# Redesigning a minibinder against inosine-5'-monophosphate dehydrogenase

The target was bacterial inosine-5'-monophosphate dehydrogenase.

Target sequence: MLVKDIMVYNVITIPSDTYVLDAERIMEFHRIGRLPVIDKGKLVGLVTKDDLLKASPSSTTPYNQRQLFYLMSKLTVKEIMKTNVVTVTPDTTIEKAVALAQKNRVGCLPVVDDGRVLGIITTNDVFYKILNPLLGIGEAGKRIIIYGAGAREESQKVMEQVIKSGLKVKTCWTPPDPHKNDLVLHFDTDDVTALTAELKALGYEVAIREHTA

Starting binder: SKREEDKEHAQEMLELFLINQFGENSEEFKKAKKILSSELNEFFSSEDDDDFEILRFKDSDGNLHFFAMFF

Predicted starting complex, target first:
Amino acid sequence: MLVKDIMVYNVITIPSDTYVLDAERIMEFHRIGRLPVIDKGKLVGLVTKDDLLKASPSSTTPYNQRQLFYLMSKLTVKEIMKTNVVTVTPDTTIEKAVALAQKNRVGCLPVVDDGRVLGIITTNDVFYKILNPLLGIGEAGKRIIIYGAGAREESQKVMEQVIKSGLKVKTCWTPPDPHKNDLVLHFDTDDVTALTAELKALGYEVAIREHTA
Amino acid sequence: SKREEDKEHAQEMLELFLINQFGENSEEFKKAKKILSSELNEFFSSEDDDDFEILRFKDSDGNLHFFAMFF
């Protein structure tokens, strides 16, 4: 799975001479926390909502409130943006993109081709578009775990029984260690009773996995 | 080798998953198998020693399906 499969296209960007107060309004209006900074079609920086908050003078500053408002009204994103921006390409693997974000302690990576921003990928995109479906968060239907059925021969036997049942599998996965010998199936139906009874009759331990609030 | 056995296991499970979705003789099955088997082969041919791969595809109704394995 590649970055291009998950990234947000049509990303909202700003030029570097954008006032900090205007960047804040853009983030609020679009309900976004990050803006790539583009000058002459090229990525030159990245500004986050946290960067905007940190640009505010602290209680230890000698300025009064009127002086603070005036200074903030003239501050541009060029003065506060991160210029050493960690990026990925559309063909970067999701695993590598996540590892790179974690290593650099960033929640967002611009997706670039030859310095041009094609999109943006965030840790929330990975969470909602990949991890939530795998865990069944917010998904309809029924989810089961078949213990010991992740092993090669057992997974084939179980999947052959699933095909015979006519039930459609939405998601099929093995958990990470130490549970990789288990098999998790998510069905788009509310009734897996006949299948689970058949699997138990074949000697498998089967449990319903609760996945809705 | 273990890597080769894991590849064969993953390809077998992917095929059964796609048969469940499309039926063994459908054009949708043949198309999905060609694409996803190629992606899975590229994962196992990678110089990275990653223990995890996720595949996704859309069915004819536009619904997303996920196939994932830890090795």

Every structure and outcome was a computed prediction, with nothing measured in a laboratory.

## Step 1: Position 16

The binder was changed from L to K at position 16. Next to the starting design, the variant was predicted to bind far worse. L16, on the first helix, had rested against target Q156, M159 and I163, whereas the variant could not be placed reliably. This largely nonpolar patch probably disfavored a buried charge. The starting design remained the incumbent, the best so far.

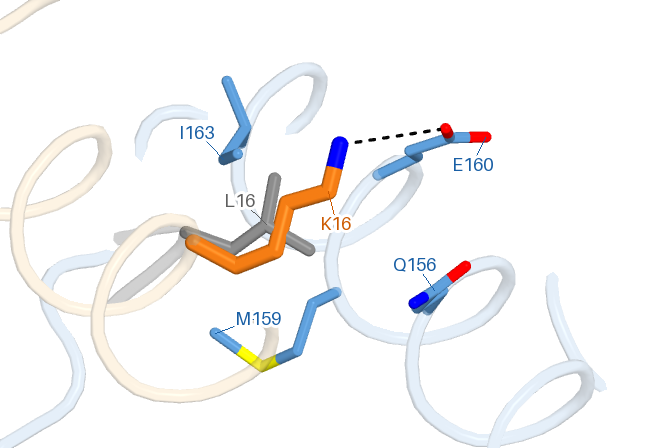
L to K at position 16, with the old side chain gray, the new one orange, and target Q156, M159, E160 and I163 blue. Each close-up shows one of several predicted models, with close polar atoms joined by dashes; the text follows the consensus of the predictions, so the two can differ.

## Step 2: Positions 13, 66, 68 and 71

Carrying M to F at position 13, F to S at 66, A to L at 68 and F to Y at 71, the binder was expected to attach far less firmly and was discarded. Binder M13 had lain against target S155, M159 and L183, while F66 and A68, on the binder's second strand, paired with the backbone of target K170, C172 and T174. No dependable complex emerged. Extra bulk at 13 or 68 may have crowded the interface, but neither replacement was isolated.

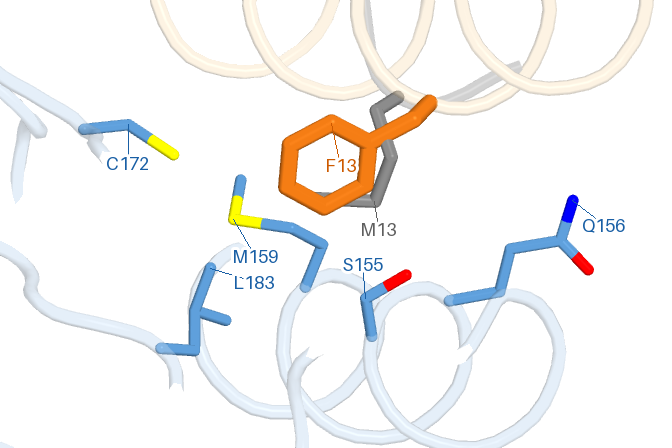
M to F at position 13, beside target S155, M159 and L183.

## Step 3: Position 9

Modelled with the target, the variant with H to W at position 9 appeared a stronger binder and became the incumbent. W9, on the first helix, kept histidine's contacts with target A151 and R152 and its hydrogen bond to S155, and also reached G150. The larger ring plausibly covered more of this loop-to-helix junction while still supplying a hydrogen-bond donor.

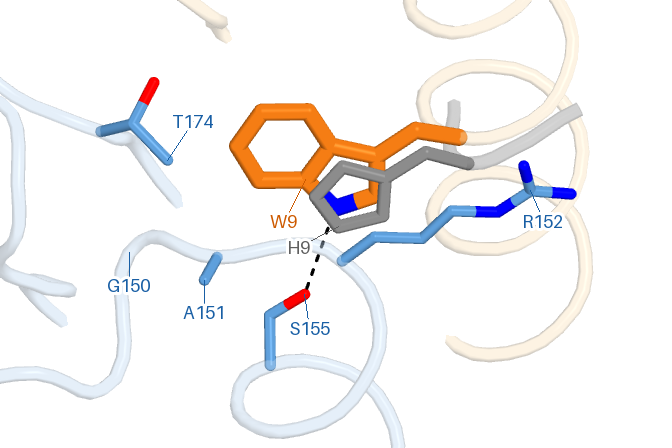
H to W at position 9, beside target G150, A151, R152 and S155.

## Step 4: Positions 5, 9, 16 and 53

The replacements were E to W at position 5, W to Y at 9, L to M at 16 and E to Y at 53. The predicted grip loosened greatly, and the incumbent stayed. Binder E5 had only grazed target R152, and binder E53 had sat near the like-charged target E95. With no trustworthy arrangement to inspect, disturbance of the well-packed binder positions 9 and 16 was only a possible cause.

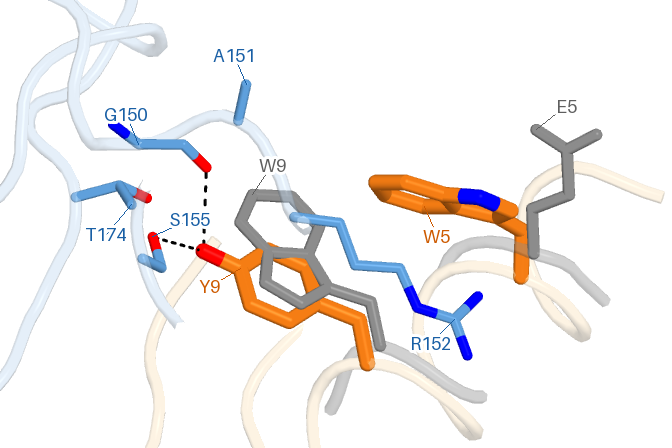
W to Y at position 9 and E to W at 5, near target G150, R152 and S155.

## Step 5: Positions 39, 52, 68 and 70

Together, E to D at position 39, F to Y at 52, A to S at 68 and F to V at 70 greatly weakened the computed association relative to the incumbent, and were dropped. Binder F52 had touched target E95, binder A68 had met target L134, and binder F70 had covered target W173, P175 and P176. The variant's placement was uncertain. Valine may have been too short for those rings, though any of the four could have contributed.

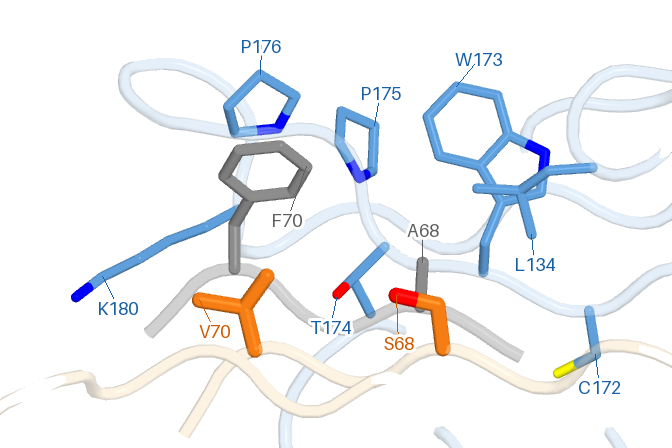
A to S at position 68 and F to V at 70, near target L134, W173, P175 and P176.

## Step 6: Positions 9, 53, 56 and 68

This step combined W to Y at position 9, E to F at 53, R to I at 56 and A to V at 68. Next to the incumbent, the variant was predicted to bind far worse and was set aside. Binder Y9 still hydrogen-bonded to target S155, but the binder shifted. Its F53 met target W173, its I56 lacked arginine's contacts with target M1 and D5, and its V68 lost the backbone pairing with target C172 and T174. The broken pairing probably outweighed the new contacts.

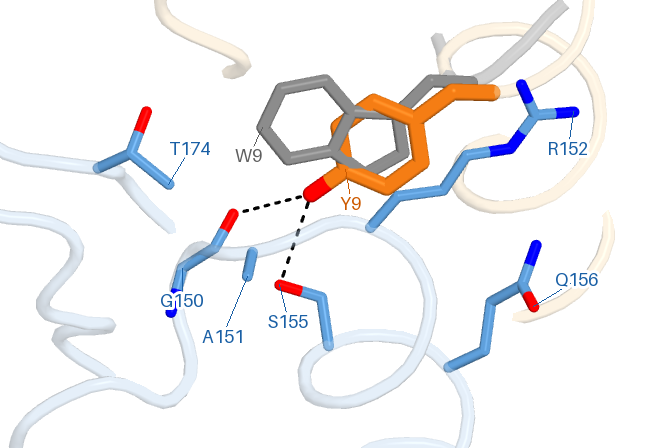
W to Y at position 9, beside target G150, R152 and S155.

## Step 7: Position 65

With H to K at position 65, the binder was expected to attach more firmly, and it became the incumbent. This second-strand residue kept its hydrogen bond to the backbone of target V169, and now also lay along target K170 and formed a salt bridge with D188. Lysine's long, flexible chain apparently suited the task of carrying a positive charge to that carboxylate.

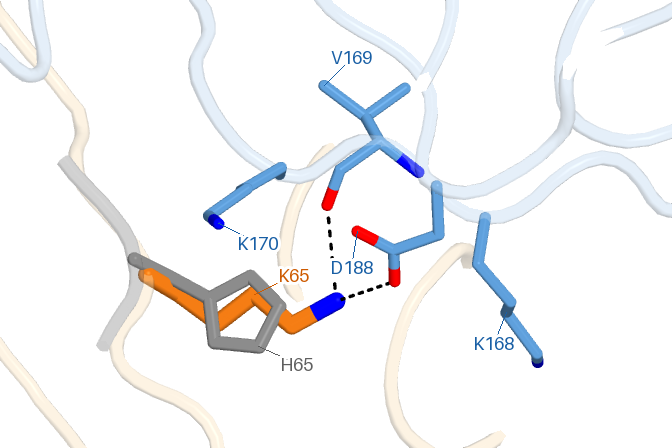
H to K at position 65, beside target V169, K170 and D188.

## Step 8: Positions 17, 53, 66 and 70

The variant with F to L at position 17, E to V at 53, F to T at 66 and F to H at 70 was modelled as a stronger binder, and all four were carried forward. Binder L17 still contacted target V169 and C172, while binder V53 removed a negative charge near target E95.

Binder T66 and H70 kept their backbone pairing but gave up contacts with target P133 and W173, respectively. Elsewhere, binder R56 moved its hydrogen bond from the backbone of target D5 to that of K129, and binder M69 met target T174. Reduced repulsion and threonine's preference for strands may have helped, but no single replacement could be credited.

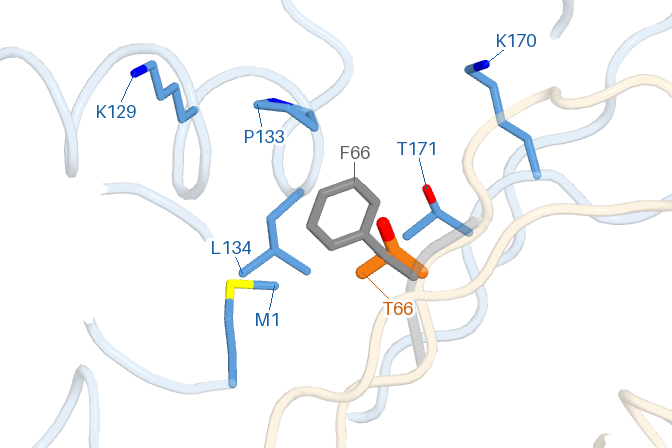
F to T at position 66, beside target P133, K170 and T171.

## Step 9: Position 69

The binder was altered by M to E at position 69. Its predicted grip loosened sharply, so methionine stayed. M69 had leaned on target T174, and the variant found no reliable docking position. Since earlier designs had docked without that contact, introducing a charge into the pairing strand was perhaps the greater problem.

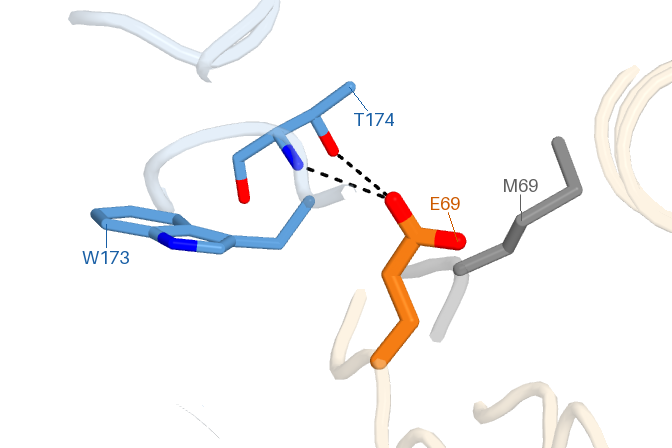
M to E at position 69, beside target W173 and T174.

## Step 10: Positions 9, 64, 65 and 70

Relative to the incumbent, W to V at position 9, L to D at 64, K to E at 65 and H to Q at 70 greatly weakened the computed association, and none was kept. No credible complex was available to explain the loss. However, valine could not reproduce tryptophan's hydrogen bond to target S155, and glutamate at 65 would probably have repelled target D188.

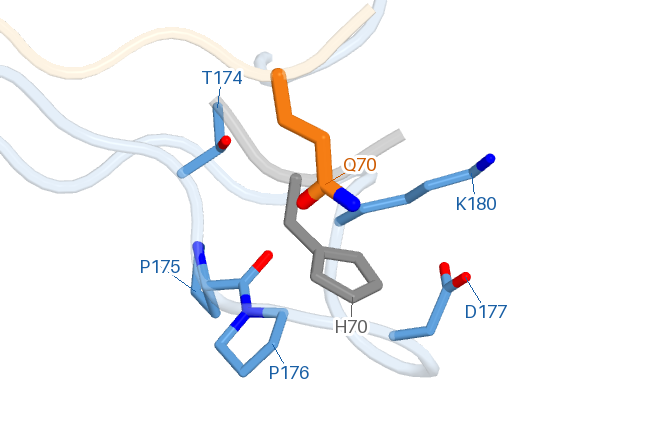
H to Q at position 70, beside target T174, P175 and P176.

## Step 11: Position 56

The variant with R to H at position 56 was predicted to bind about as well as the incumbent, which was retained. On the binder's first strand, H56 still touched target M1 but lost the hydrogen bond to the backbone of target K129. That bond therefore seemed to contribute little.

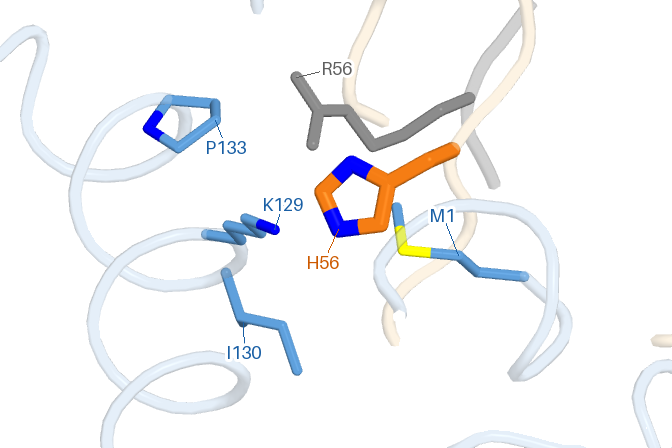
R to H at position 56, beside target M1 and K129.

## Step 12: Position 65

Carrying K to Y at position 65, the binder was expected to attach less firmly, so lysine stayed. Tyrosine preserved the contact with target K170 but lost both the salt bridge to D188 and the hydrogen bond to V169. Packing alone apparently could not replace those polar interactions.

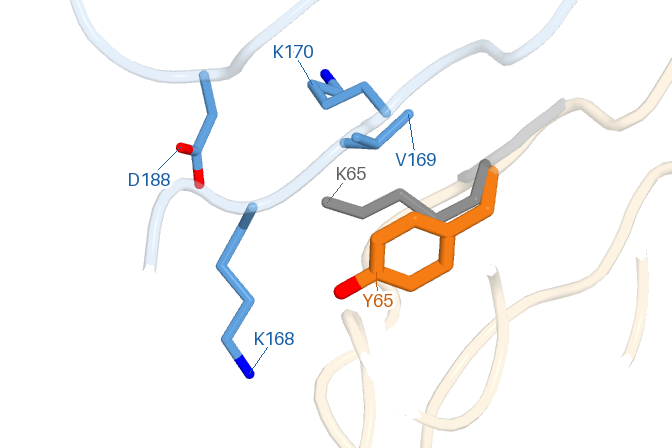
K to Y at position 65, beside target V169, K170 and D188.

## Step 13: Positions 5, 56, 65 and 71

Modelled with E to R at position 5, R to K at 56, K to R at 65 and F to S at 71, the variant appeared a far weaker binder and was dropped. Binder R65 kept the salt bridge to target D188, but positions 65 and 56 lost their hydrogen bonds to target V169 and K129, respectively. Binder W9 also traded contacts with target G150 and A151 for packing against S155 and T174. These modest changes did not clearly explain so large a loss.

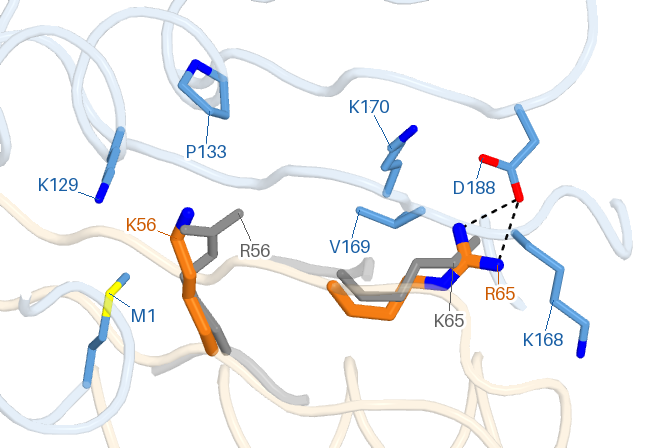
K to R at position 65 and R to K at 56, near target M1, K129, V169 and D188.

## Step 14: Positions 9, 12, 16 and 53

The binder received W to N at position 9, E to N at 12, L to G at 16 and V to Y at 53. Its predicted grip became far looser, and the incumbent stood. The variant could not be docked with confidence. It lacked the ring at 9, the charge at 12 that had paired with target R152, and the side chain at 16, so the first helix had probably lost much of its hold.

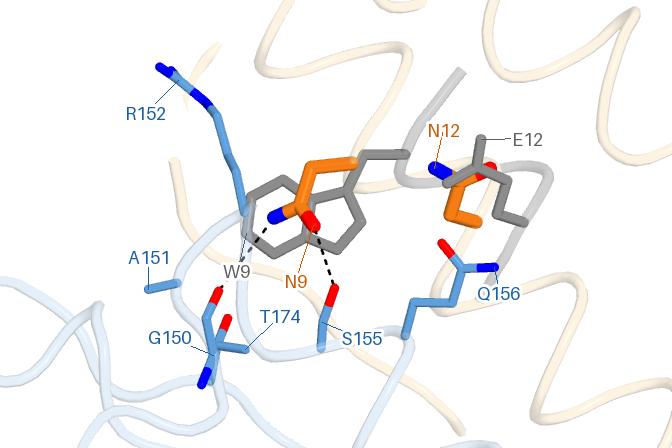
W to N at position 9 and E to N at 12, near target R152, S155 and Q156.

## Step 15: Positions 17, 56, 66 and 68

Combining L to F at position 17, R to F at 56, T to F at 66 and A to V at 68 greatly weakened the computed association, and the set was rejected. The binder moved: its positions 66 and 68 lost their strand pairing, and its F56 bonded to the backbone of target C172 instead. Binder F17 and F66 had been compatible with the original pairing, so suspicion fell on 56 and 68, both also replaced in step 6.

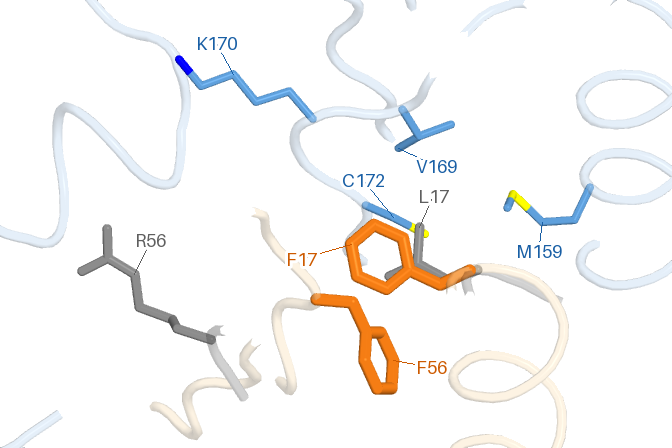
R to F at position 56 and L to F at 17, with the old binder overlaid on the new pose, near target M159, V169 and C172.

## Step 16: Position 52

With F to I at position 52, the variant was predicted to bind about as well as the incumbent, which stayed. Binder F52, on the first strand, had only brushed target E95, L134 and W173, and isoleucine brushed E95 alone. The ring was probably too peripheral to matter much.

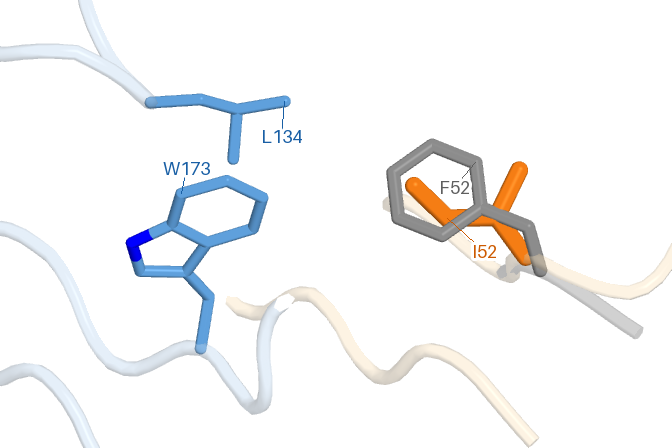
F to I at position 52, beside target L134 and W173.

## What the target wanted from a binder

The best design came from step 8 and was predicted to bind far better than the start. It carried the new residues W9, L17, V53, K65, T66 and H70.

Final binder: SKREEDKEWAQEMLELLLINQFGENSEEFKKAKKILSSELNEFFSSEDDDDFVILRFKDSDGNLKTFAMHF

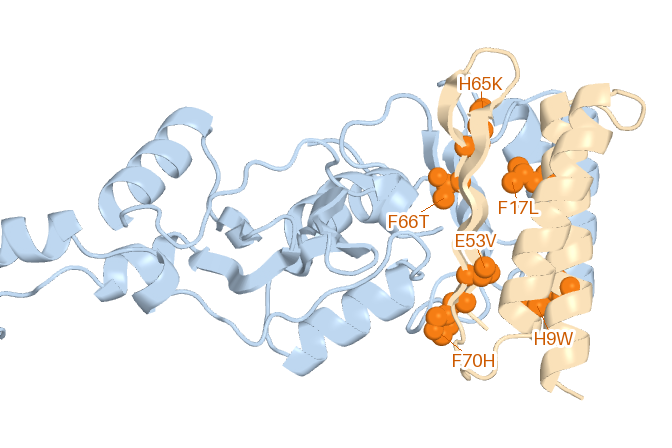
The final complex, with the target pale blue, the binder pale orange, and side chains differing from the start as orange spheres.

On the binder's first helix, the predictions favored a large, hydrogen-bonding ring at 9 and leucine at 16, against target M159 and I163. The best design also retained nonpolar residues at 13, 17 and 19, glutamates at 8 and 12 facing target R152, and amides at 20 and 21 bonding to the target backbone, although none of these was tested alone.

On the second strand, they favored backbone pairing through 66, 68 and 70, methionine over glutamate at 69, and lysine at 65 reaching target D188. Aromatic bulk at 66 seemed unnecessary, a neutral residue at 53 may have helped, and 52 and 56 each tolerated a lone replacement.

The predictions argued against lysine in the nonpolar patch at 16, acidity at 69, and loss of the polar contacts at 65. Alanine seemed safest at 68: every variant with a larger residue there fared far worse, though always alongside other replacements.